# A Nanobody Against a Putative Pterin-4-Alpha-Carbinolamine Dehydratase: Substitutions at the Interface

The target is a putative pterin-4-alpha-carbinolamine dehydratase from Sulfolobales; the sequence shown may be one domain of it. The binder is a nanobody, a single antibody domain that usually meets its target through three loops, CDR1 to CDR3. Both chains are numbered sequentially from their first residue.

Target sequence: MSGISSKELEELKINGWIVLENGKKIKKEFRFKDFKQSVDFLKDIQPSADALDHHPDVCVYYNRVVVELTTHDVGGLTDLDYKLAIKLDELYKMKTS

Starting binder sequence: QVKLEESGGGSVQAGGSLRLSCAASGHIPSTYTMGWFRQVPGKEREGVARISNKRGIIWYADSVRDRFTISQDNAKNTVYLQMNSLKLEDTAIYYCTLITRNPYNPDIATDVWGQGTQVTVSS

Backbone model:
């Protein structure tokens, strides 16, 4: 699998990311108290995604933000997915602490 | 309408090196990913290495990481696979591929495949 190491992938699983499509995609649901927090989280993602030039697939369901990451260029997971996933976890921790 | 011209296969002893080339011609999209799959007779094809032309994103299968290097010459729409420290299990038919994805729905992809190049590693 591209770019992402076995150790990095295991770290993401421990942090609650679910591995899909035989290791080609990861997914995580982030929960908030209300819709405003969901929208704020989505807005907070943009600077990190733009800095990496790597952007998530996102669905918002009221107080839940469901994020899927993959590197479409190569049809699988790369270091870009790992870096963005780590940043999303950090943002969520800061927003819900 | 994209054609792939493959070269560089052959026979080598274990521990040796080979370099594969694949040149794309015809009506080539502005954004694409090129690379190789390989197939051992009786087994399913597996991805080996891929590189995207625009962002230069590189992917390697775990089995070839640190031994194989993929590179590109975008002026020529050509990719190269440097295969070092070759092992018996690297023996396979290597297929060059070119993949494009719909910019609005990346689940829609079009694949072009080369005719395949035999690589044989002997002890």
């Amino acid at each position: 699998m591209s770019g992402i190491s076995s150790k990095e992938l295991e770290e993401l699983k421990i942090n609650g990311w679910i591995v899909l499509e035989n290791g080609k995609k990861i997914k995580k649901e982030f929960r908030f108290k209300d819709f405003k927090q969901s929208v704020d989280f989505l807005k907070d993602i943009q600077p990190s995604a733009d800095a990496l030039d790597h952007h998530p697939d996102v669905c918002v369901y009221y107080n839940r933000v469901v994020v899927e990451l993959t590197t479409h260029d190569v049809g699988g997971l790369t270091d870009l997915d790992y870096k963005l996933a780590i940043k999303l976890d950090e943002l969520y921790k800061m927003k819900t602490s | 309408q994209v054609k792939l011209e493959e070269s560089g296969g052959g026979s080598v002893q274990a521990g040796g090196s080979l370099r594969l080339s694949c040149a794309a011609s015809g009506h080539i999209p502005s954004t694409y990913t090129m690379g190789w799959f390989r197939q051992v007779p009786g087994k399913e094809r597996e991805g080996v290495a891929r590189i995207s032309n625009k962002r230069g994103i590189i992917w390697y299968a775990d089995s070839v990481r640190d031994r194989f290097t993929i590179s590109q010459d975008n002026a020529k729409n050509t990719v190269y696979l440097q295969m070092n420290s070759l092992k018996l299990e690297d023996t396979a038919i290597y297929y060059c591929t070119l993949i494009t994805r719909n910019p609005y729905n990346p689940d829609i992809a079009t694949d072009v495949w080369g005719q395949g190049t035999q690589v044989t590693v002997s002890s």

Every structure and outcome below is a structure prediction model's opinion of the interface; nothing here was measured in a laboratory.

## The site

The starting binder sits against a small patch of the target centered on His72, Asp73 and Val74, at the start of a helix. Asp53, in a loop, lies beside it. The patch therefore offers a negative charge (Asp73), a greasy side chain (Val74) and exposed backbone.

In CDR1, binder Thr33 hydrogen-bonds to the backbone of target Asp73 and packs against Val74. CDR2 does most of the work. Arg50 hydrogen-bonds to the backbone of Val74 and packs on that residue, Ser52 hydrogen-bonds to Asp73, and Arg55 pairs its charge with Asp73 while hydrogen-bonding to the backbone of Asp53. Ile57 packs on Asp73 and Val74, and Trp59 on Val74. From CDR3, Arg101 hydrogen-bonds to the backbone of His72, and Pro106 packs on His72.

Each trial below changes the incumbent, the best design so far. The starting binder is the first incumbent.

## Trial 1: Thr33Asn/Arg50Met/Arg55Val

These substitutions replace Thr33, which touches target Asp73 and Val74; Arg50, which holds Val74; and Arg55, which bridges Asp53 and Asp73. Following Thr33Asn/Arg50Met/Arg55Val, the binder–target complex is predicted to show impaired binding, so the incumbent stays. The model gives no trustworthy placement for the new side chains. A likely factor is charge: two arginines become neutral residues beside an acidic patch.

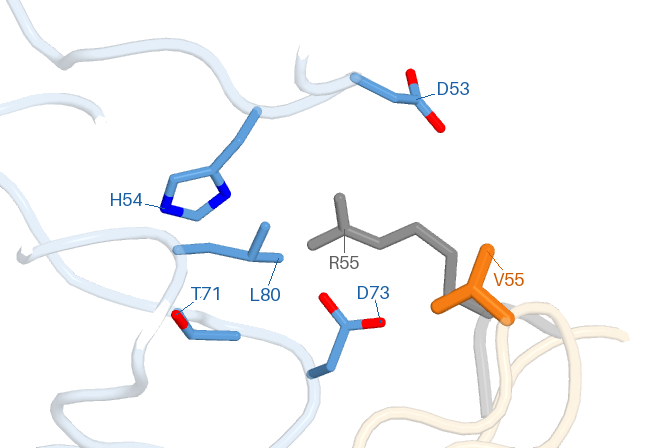
Close-up of Arg55Val laid onto the earlier design's pose, with the old side chain in gray, the new one in orange and target residues Asp53, His54, Thr71, Asp73 and Leu80 in blue. The close-ups each come from a single predicted structure, whose polar contacts are dashed; the text follows the consensus of the predictions, so the two can differ.

## Trial 2: Arg50Phe/Arg55His/Ile57Leu

Arg50 and Arg55 change again, this time with Ile57, whose side chain packs on target Asp73 and Val74. The verdict for this variant is a predicted impaired binder, and the incumbent is kept. Its contacts cannot be read with confidence. Phenylalanine is large but uncharged, so it probably cannot replace Arg50's hydrogen bond to the backbone of Val74.

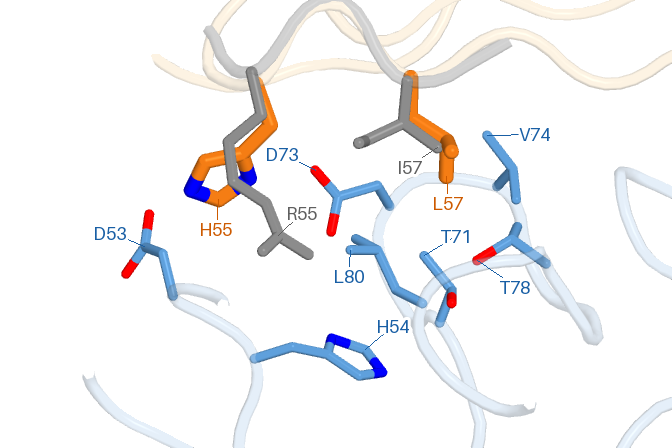
Close-up of Ile57Leu and Arg55His laid onto the earlier design's pose, with target residues Asp53, His54, Thr71, Asp73, Val74, Thr78 and Leu80.

## Trial 3: Ser52Asn/Arg55His

Ser52 hydrogen-bonds to and packs on target Asp73, the same residue that Arg55 meets with its positive charge. Were the binder to take on Ser52Asn/Arg55His, the predicted result would be a loss of binding; neither change is carried forward. The model is unsure where the new residues sit. Histidine is shorter than arginine and often uncharged, which may weaken the pairing with Asp73, though asparagine could equally be at fault.

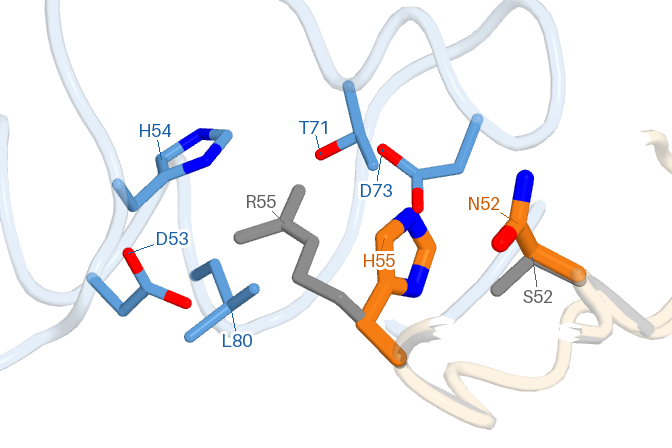
Close-up of Arg55His and Ser52Asn laid onto the earlier design's pose, with target residues Asp53, His54, Thr71, Asp73 and Leu80.

## Trial 4: Ser52Thr/Ile57Gly/Pro106Asp

Here the substitutions affect Ser52 at target Asp73, Ile57 at Asp73 and Val74, and Pro106, which packs on His72 from CDR3. With all three made, binding to the target is likely to be poorer, by the model's estimate, and the incumbent stands. No reliable new contacts emerge. Glycine has no side chain to pack with, a plausible part of the loss.

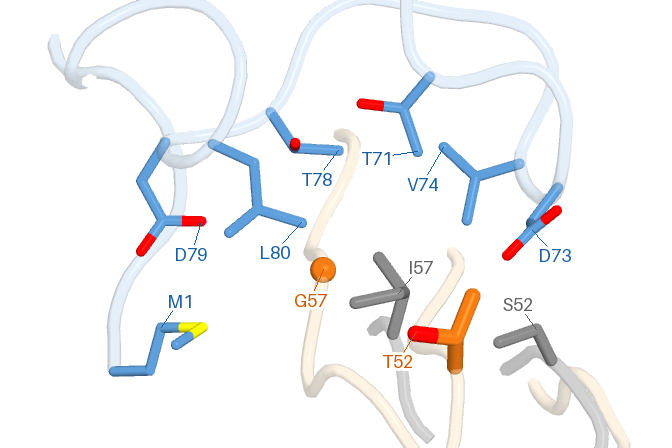
Close-up of Ile57Gly and Ser52Thr, with target residues Met1, Thr71, Asp73, Val74, Thr78, Asp79 and Leu80.

## Trial 5: Arg55Ala/Arg101Ser/Pro106Asn

Arg55 contacts target Asp53 and Asp73, while Arg101 and Pro106 both meet His72. Following Arg55Ala/Arg101Ser/Pro106Asn, the complex is predicted to show impaired binding, and the incumbent remains. The replacements have no dependable modelled position. Two positive charges disappear near Asp73, which probably costs attraction, but the trial cannot divide the blame.

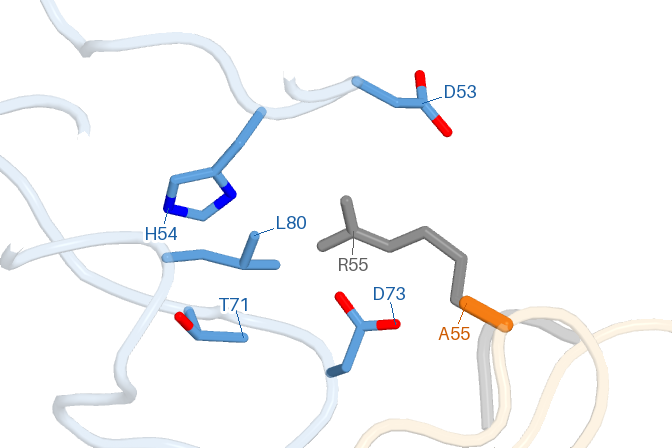
Close-up of Arg55Ala laid onto the earlier design's pose, with target residues Asp53, His54, Thr71, Asp73 and Leu80.

## Trial 6: Arg50Ile/Pro106Val

Arg50 both hydrogen-bonds to the backbone of target Val74 and packs on it; Pro106 rests on His72. The entry for this variant reads impaired binder, again a prediction, so the incumbent is unchanged. The interface is too uncertain to list new contacts. Isoleucine can still be greasy against Val74, but its side chain cannot form a hydrogen bond, which may explain some of the loss.

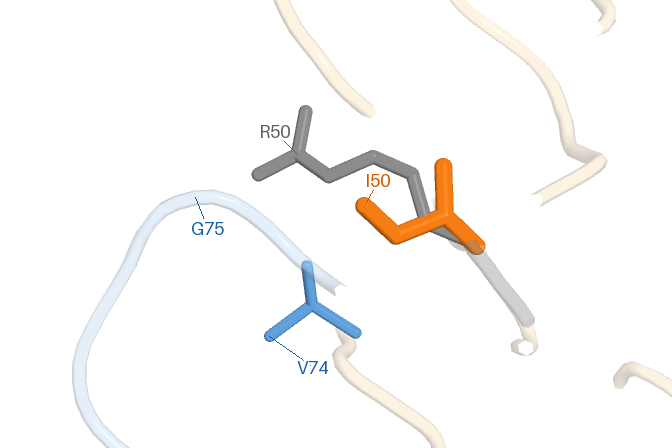
Close-up of Arg50Ile, with target residues Val74 and Gly75.

## Trial 7: Thr33Tyr/Arg55Ser/Trp59Tyr

The residues replaced are Thr33, at target Asp73 and Val74; Arg55, at Asp53 and Asp73; and Trp59, which packs on Val74. Were the binder to take on all three, the predicted result would be a loss of binding, and the incumbent is retained. Where the new side chains settle is unclear. Serine is short and neutral, so it likely cannot restore Arg55's charge pairing.

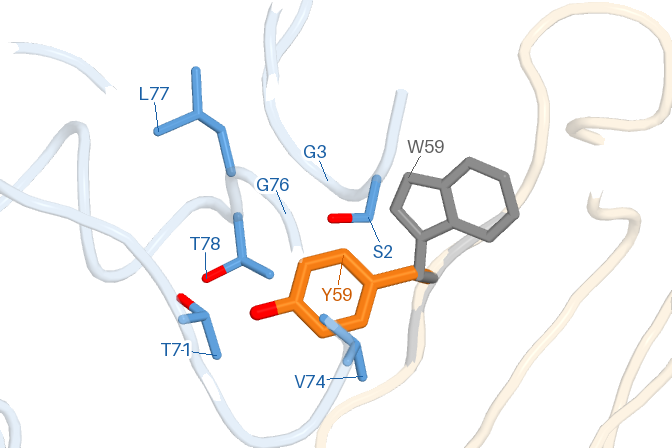
Close-up of Trp59Tyr laid onto the earlier design's pose, with target residues Ser2, Gly3, Thr71, Val74, Gly76, Leu77 and Thr78.

## Trial 8: Thr33Val/Gly56Tyr/Ile57Ala

Thr33 touches target Asp73 and Val74, Gly56 has no steady contact, and Ile57 packs on Asp73 and Val74. If Thr33Val/Gly56Tyr/Ile57Ala is made, binding is likely to be better, according to the model. All three substitutions enter the new incumbent.

The binder shifts on the target. Val33 keeps its packing on Val74, Tyr56 grazes Met1, and Ala57 now packs on Thr78. Nearby, Ile58 reaches Ser2 and Gly3, and Trp59 gains Gly76, while Ser52 loses Asp73. Small Ala57 may make room for this new arrangement, but the trial does not separate the three effects.

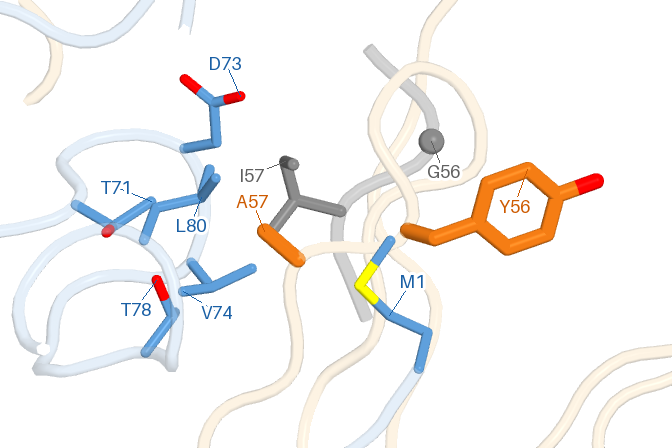
Close-up of Ile57Ala and Gly56Tyr, with target residues Met1, Thr71, Asp73, Val74, Thr78 and Leu80.

## Trial 9: Ala57Gly/Arg101Met

In the shifted pose, Ala57 packs on target Thr78 and Arg101 makes only light contact with His72 and Asp73. Following Ala57Gly/Arg101Met, the complex is predicted to show severely impaired binding; the incumbent stays. The model loses confidence in the interface. Glycine removes even alanine's small packing surface, and methionine removes a charge, so either could contribute.

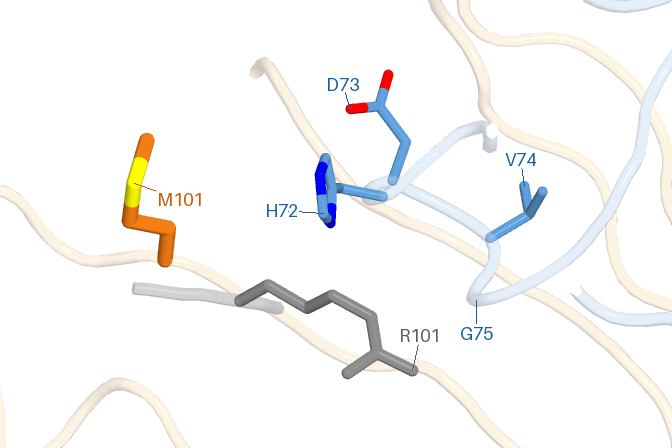
Close-up of Arg101Met laid onto the earlier design's pose, with target residues His72, Asp73, Val74 and Gly75.

## Trial 10: Tyr56Gly/Ala57Ile

This pair restores the starting residues at two positions: Tyr56, which grazes target Met1, and Ala57, which packs on Thr78. The verdict is a badly impaired binder, as predicted, and the incumbent is not replaced. No convincing contacts are modelled. What remains is the starting binder plus Thr33Val, so that substitution alone does not appear to account for the gain in Trial 8.

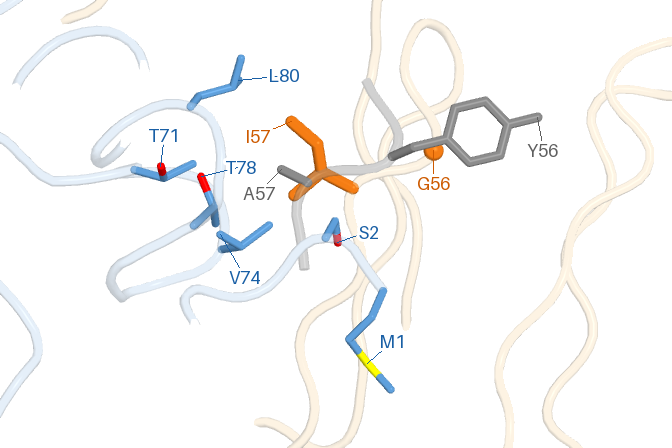
Close-up of Ala57Ile and Tyr56Gly, with target residues Met1, Ser2, Thr71, Val74, Thr78 and Leu80.

## Trial 11: Arg55Tyr/Arg101His

Arg55 still pairs with target Asp73 and hydrogen-bonds to the backbone of Asp53; Arg101 lightly touches His72 and Asp73. Were the binder to take on Arg55Tyr/Arg101His, the model expects a large loss of binding, and the incumbent holds. The new side chains have no settled position. Tyrosine offers size and a polar group but no positive charge for Asp73, a probable weakness.

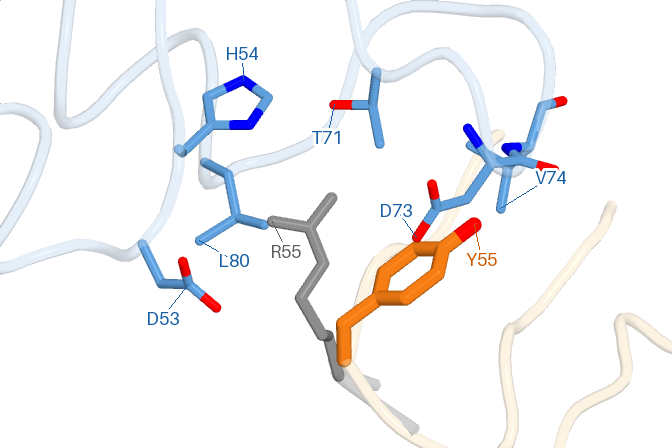
Close-up of Arg55Tyr laid onto the earlier design's pose, with target residues Asp53, His54, Thr71, Asp73, Val74 and Leu80.

## Trial 12: Val33Leu/Arg50Thr/Trp59Val

All three binder residues meet target Val74: Val33 by packing, Arg50 by packing and a backbone-directed hydrogen bond, and Trp59 by packing that extends to Gly76. If these substitutions are made, binding is likely to be much poorer, on the model's reading. The incumbent is kept, and no firm contacts can be assigned. Valine covers far less surface than tryptophan, which may matter here, but the three changes are not separated.

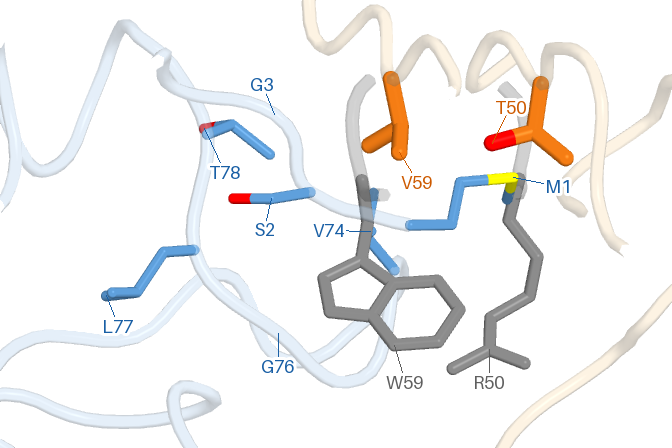
Close-up of Trp59Val and Arg50Thr, with target residues Met1, Ser2, Gly3, Val74, Gly76, Leu77 and Thr78.

## Trial 13: Arg55Thr/Arg101Ile

The same two arginines change once more, Arg55 at target Asp53 and Asp73 and Arg101 at the edge of His72 and Asp73. Following Arg55Thr/Arg101Ile, the complex is predicted to show strongly impaired binding, leaving the incumbent in place. The modelled interface is not dependable. Neither replacement carries a charge, so weaker attraction to Asp73 is a reasonable inference.

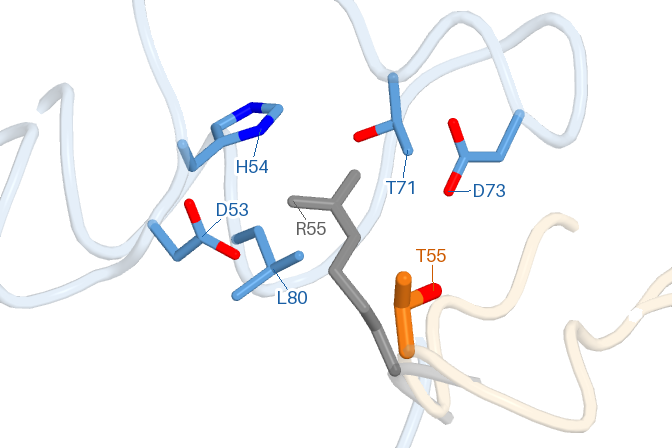
Close-up of Arg55Thr laid onto the earlier design's pose, with target residues Asp53, His54, Thr71, Asp73 and Leu80.

## Trial 14: Ile58Ala

Ile58 packs on target Ser2 and Gly3. The entry for this single substitution reads improved binder, by prediction, and Ile58Ala joins the incumbent. Ala58 still packs on Ser2 and now forms a backbone-to-backbone hydrogen bond with it, while Ser52 regains its hydrogen bond to Asp73. The smaller side chain probably allows a closer fit. Because nothing else changes, the predicted gain belongs to this substitution.

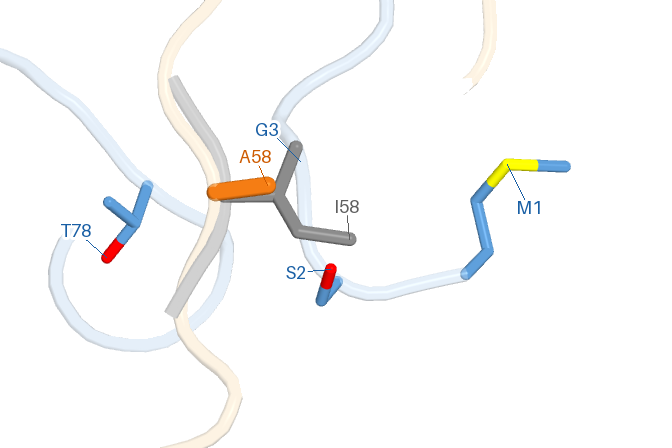
Close-up of Ile58Ala, with target residues Met1, Ser2, Gly3 and Thr78.

## Trial 15: Ile51Phe/Asn53Thr

Ile51 only brushes target Ser2 and Val74, and Asn53 has no steady contact. Were the binder to take on Ile51Phe/Asn53Thr, the predicted result would be an improvement in binding; both changes are carried forward.

Phe51 packs on Met1, as does Ala58, which leaves Ser2. Tyr60 hydrogen-bonds to the backbone of Met1, and Arg55 adds packing on Asp73. Val33 gives up Val74, and Arg50 no longer sits near the like-charged Lys24. Phenylalanine's larger greasy surface likely suits Met1. Thr53 still touches nothing steadily, so its role is unexplained.

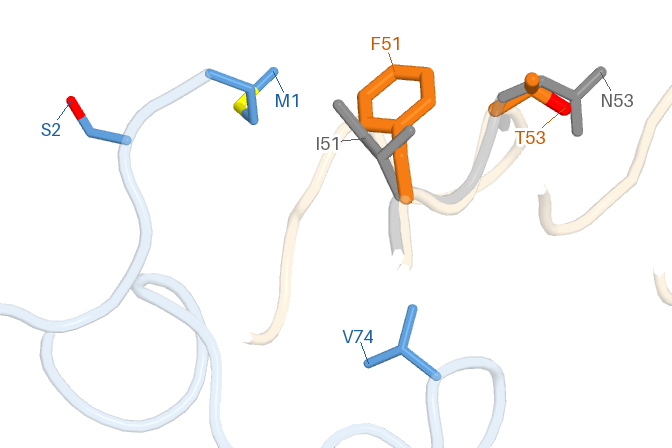
Close-up of Ile51Phe and Asn53Thr, with target residues Met1, Ser2 and Val74.

## Trial 16: Phe51Val/Ala57Ile

Phe51 packs on target Met1, and Ala57 now packs on both Thr78 and Leu80. If Phe51Val/Ala57Ile is made, binding is likely to be far poorer, the model suggests, and the incumbent stays. The new contacts are too uncertain to describe. Valine loses the aromatic surface facing Met1, while isoleucine adds bulk where alanine fits; either may be responsible.

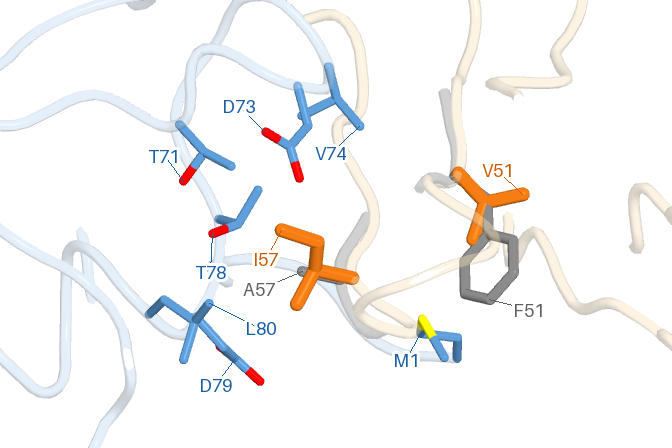
Close-up of Ala57Ile and Phe51Val, with target residues Met1, Thr71, Asp73, Val74, Thr78, Asp79 and Leu80.

## Trial 17: Arg55Leu

In the incumbent, Arg55 hydrogen-bonds to the backbone of target Asp53 and to His54, and packs on Asp73 and Leu80. Following Arg55Leu, the complex is predicted to show impaired binding, so arginine remains. Leu55 keeps only the packing on Asp73. Trp59 gains contact with Lys24, but Arg50 also comes near that like-charged lysine. Leucine's side chain cannot hydrogen-bond, the likeliest reason for the loss, and here the change stands alone.

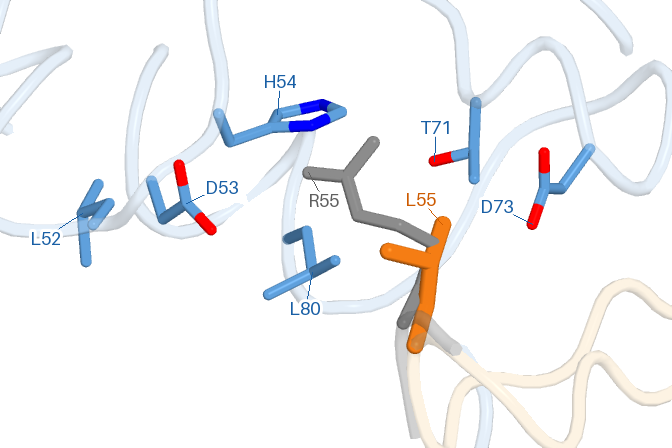
Close-up of Arg55Leu, with target residues Leu52, Asp53, His54, Thr71, Asp73 and Leu80.

## Trial 18: Val33Ile/Phe51Ile

Val33 now packs on target Asp73, and Phe51 on Met1. The verdict is a severely impaired binder, as predicted, and neither substitution is adopted. Ile33 still packs on Asp73, but Ile51 leaves Met1 and only skims Val74. Arg55 loses its packing on Asp73, and Arg50 again nears Lys24. The lost aromatic contact with Met1 may be important, though Val33Ile could also contribute.

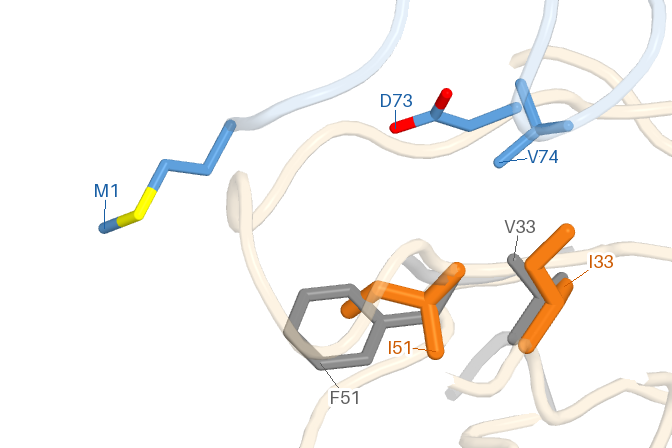
Close-up of Val33Ile and Phe51Ile, with target residues Met1, Asp73 and Val74.

## Trial 19: Lys54Arg

Lys54 lightly touches target Asp73. Were the binder to take on Lys54Arg, the model expects no real change in binding, and the incumbent keeps its lysine. Arg54 forms a salt bridge with Asp73, and Ser52 adds packing there. Both residues are positively charged, which may be why they score alike; the contacts do not show why the extra bridge brings no gain.

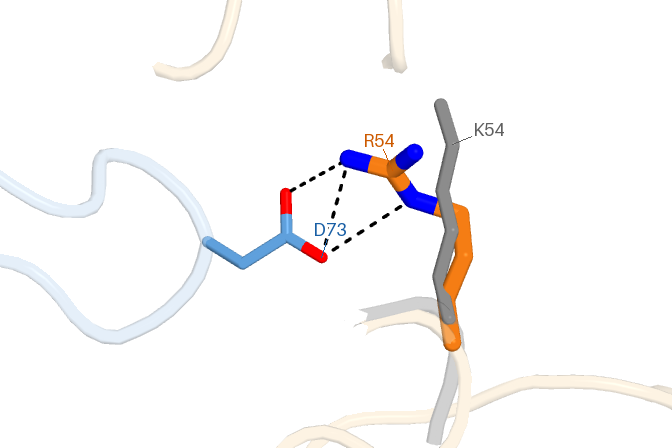
Close-up of Lys54Arg, with target residue Asp73.

## The final design

The overall best is the incumbent from Trial 15: the starting binder with Thr33Val, Ile51Phe, Asn53Thr, Gly56Tyr, Ile57Ala and Ile58Ala. It is predicted to bind far better than the start.

Final binder sequence: QVKLEESGGGSVQAGGSLRLSCAASGHIPSTYVMGWFRQVPGKEREGVARFSTKRYAAWYADSVRDRFTISQDNAKNTVYLQMNSLKLEDTAIYYCTLITRNPYNPDIATDVWGQGTQVTVSS

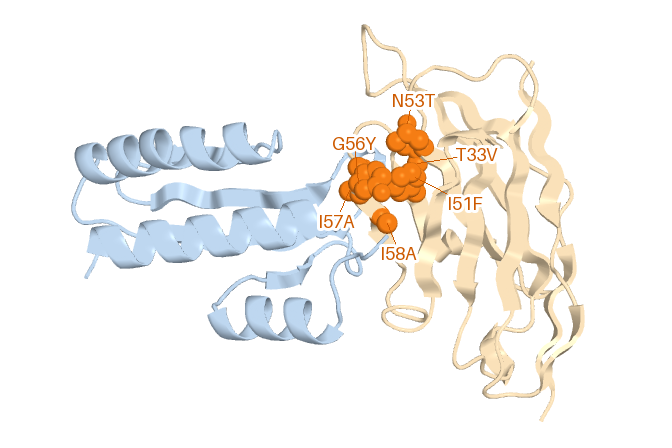
The whole final complex, with the target in pale blue, the binder in pale orange and the side chains that differ from the start as orange spheres.

## What this target wants from a binder

The predictions favor a CDR2 that combines positive charge, aromatic surface and small residues. Arginine at 55 has the strongest support: every replacement loses, and leucine does so alone. It serves target Asp53, His54, Asp73 and Leu80. Arginine at 50 also looks worth keeping for Val74, although its replacements were never tested singly.

Around target Met1, phenylalanine at 51 is favored over valine or isoleucine, with Tyr56 and Ala58 packing alongside. Alanine at 58 has direct support from a single substitution. Alanine at 57 appears to suit Thr78 and Leu80: glycine may be too little and isoleucine too much in this pose, but those trials carried other changes. Tryptophan at 59 should probably stay, to cover Val74, Gly76 and Leu77.

Valine at 33 belongs to a winning set, yet does not seem sufficient by itself. Serine at 52 is a sensible partner for Asp73, and position 54 accepts lysine or arginine equally. Changes at Arg101 and Pro106 appear only in losing combinations, so their individual importance stays open, as does the value of Thr53. Outside the loops, Tyr60, Arg65, Asp66 and Ile70 hold the target's first residues, from Met1 to Ser6. They were never varied, and leaving them alone is the cautious choice.

The main things to avoid are losing the charge at 55, shrinking the aromatic residue at 51, and restoring bulk at 58.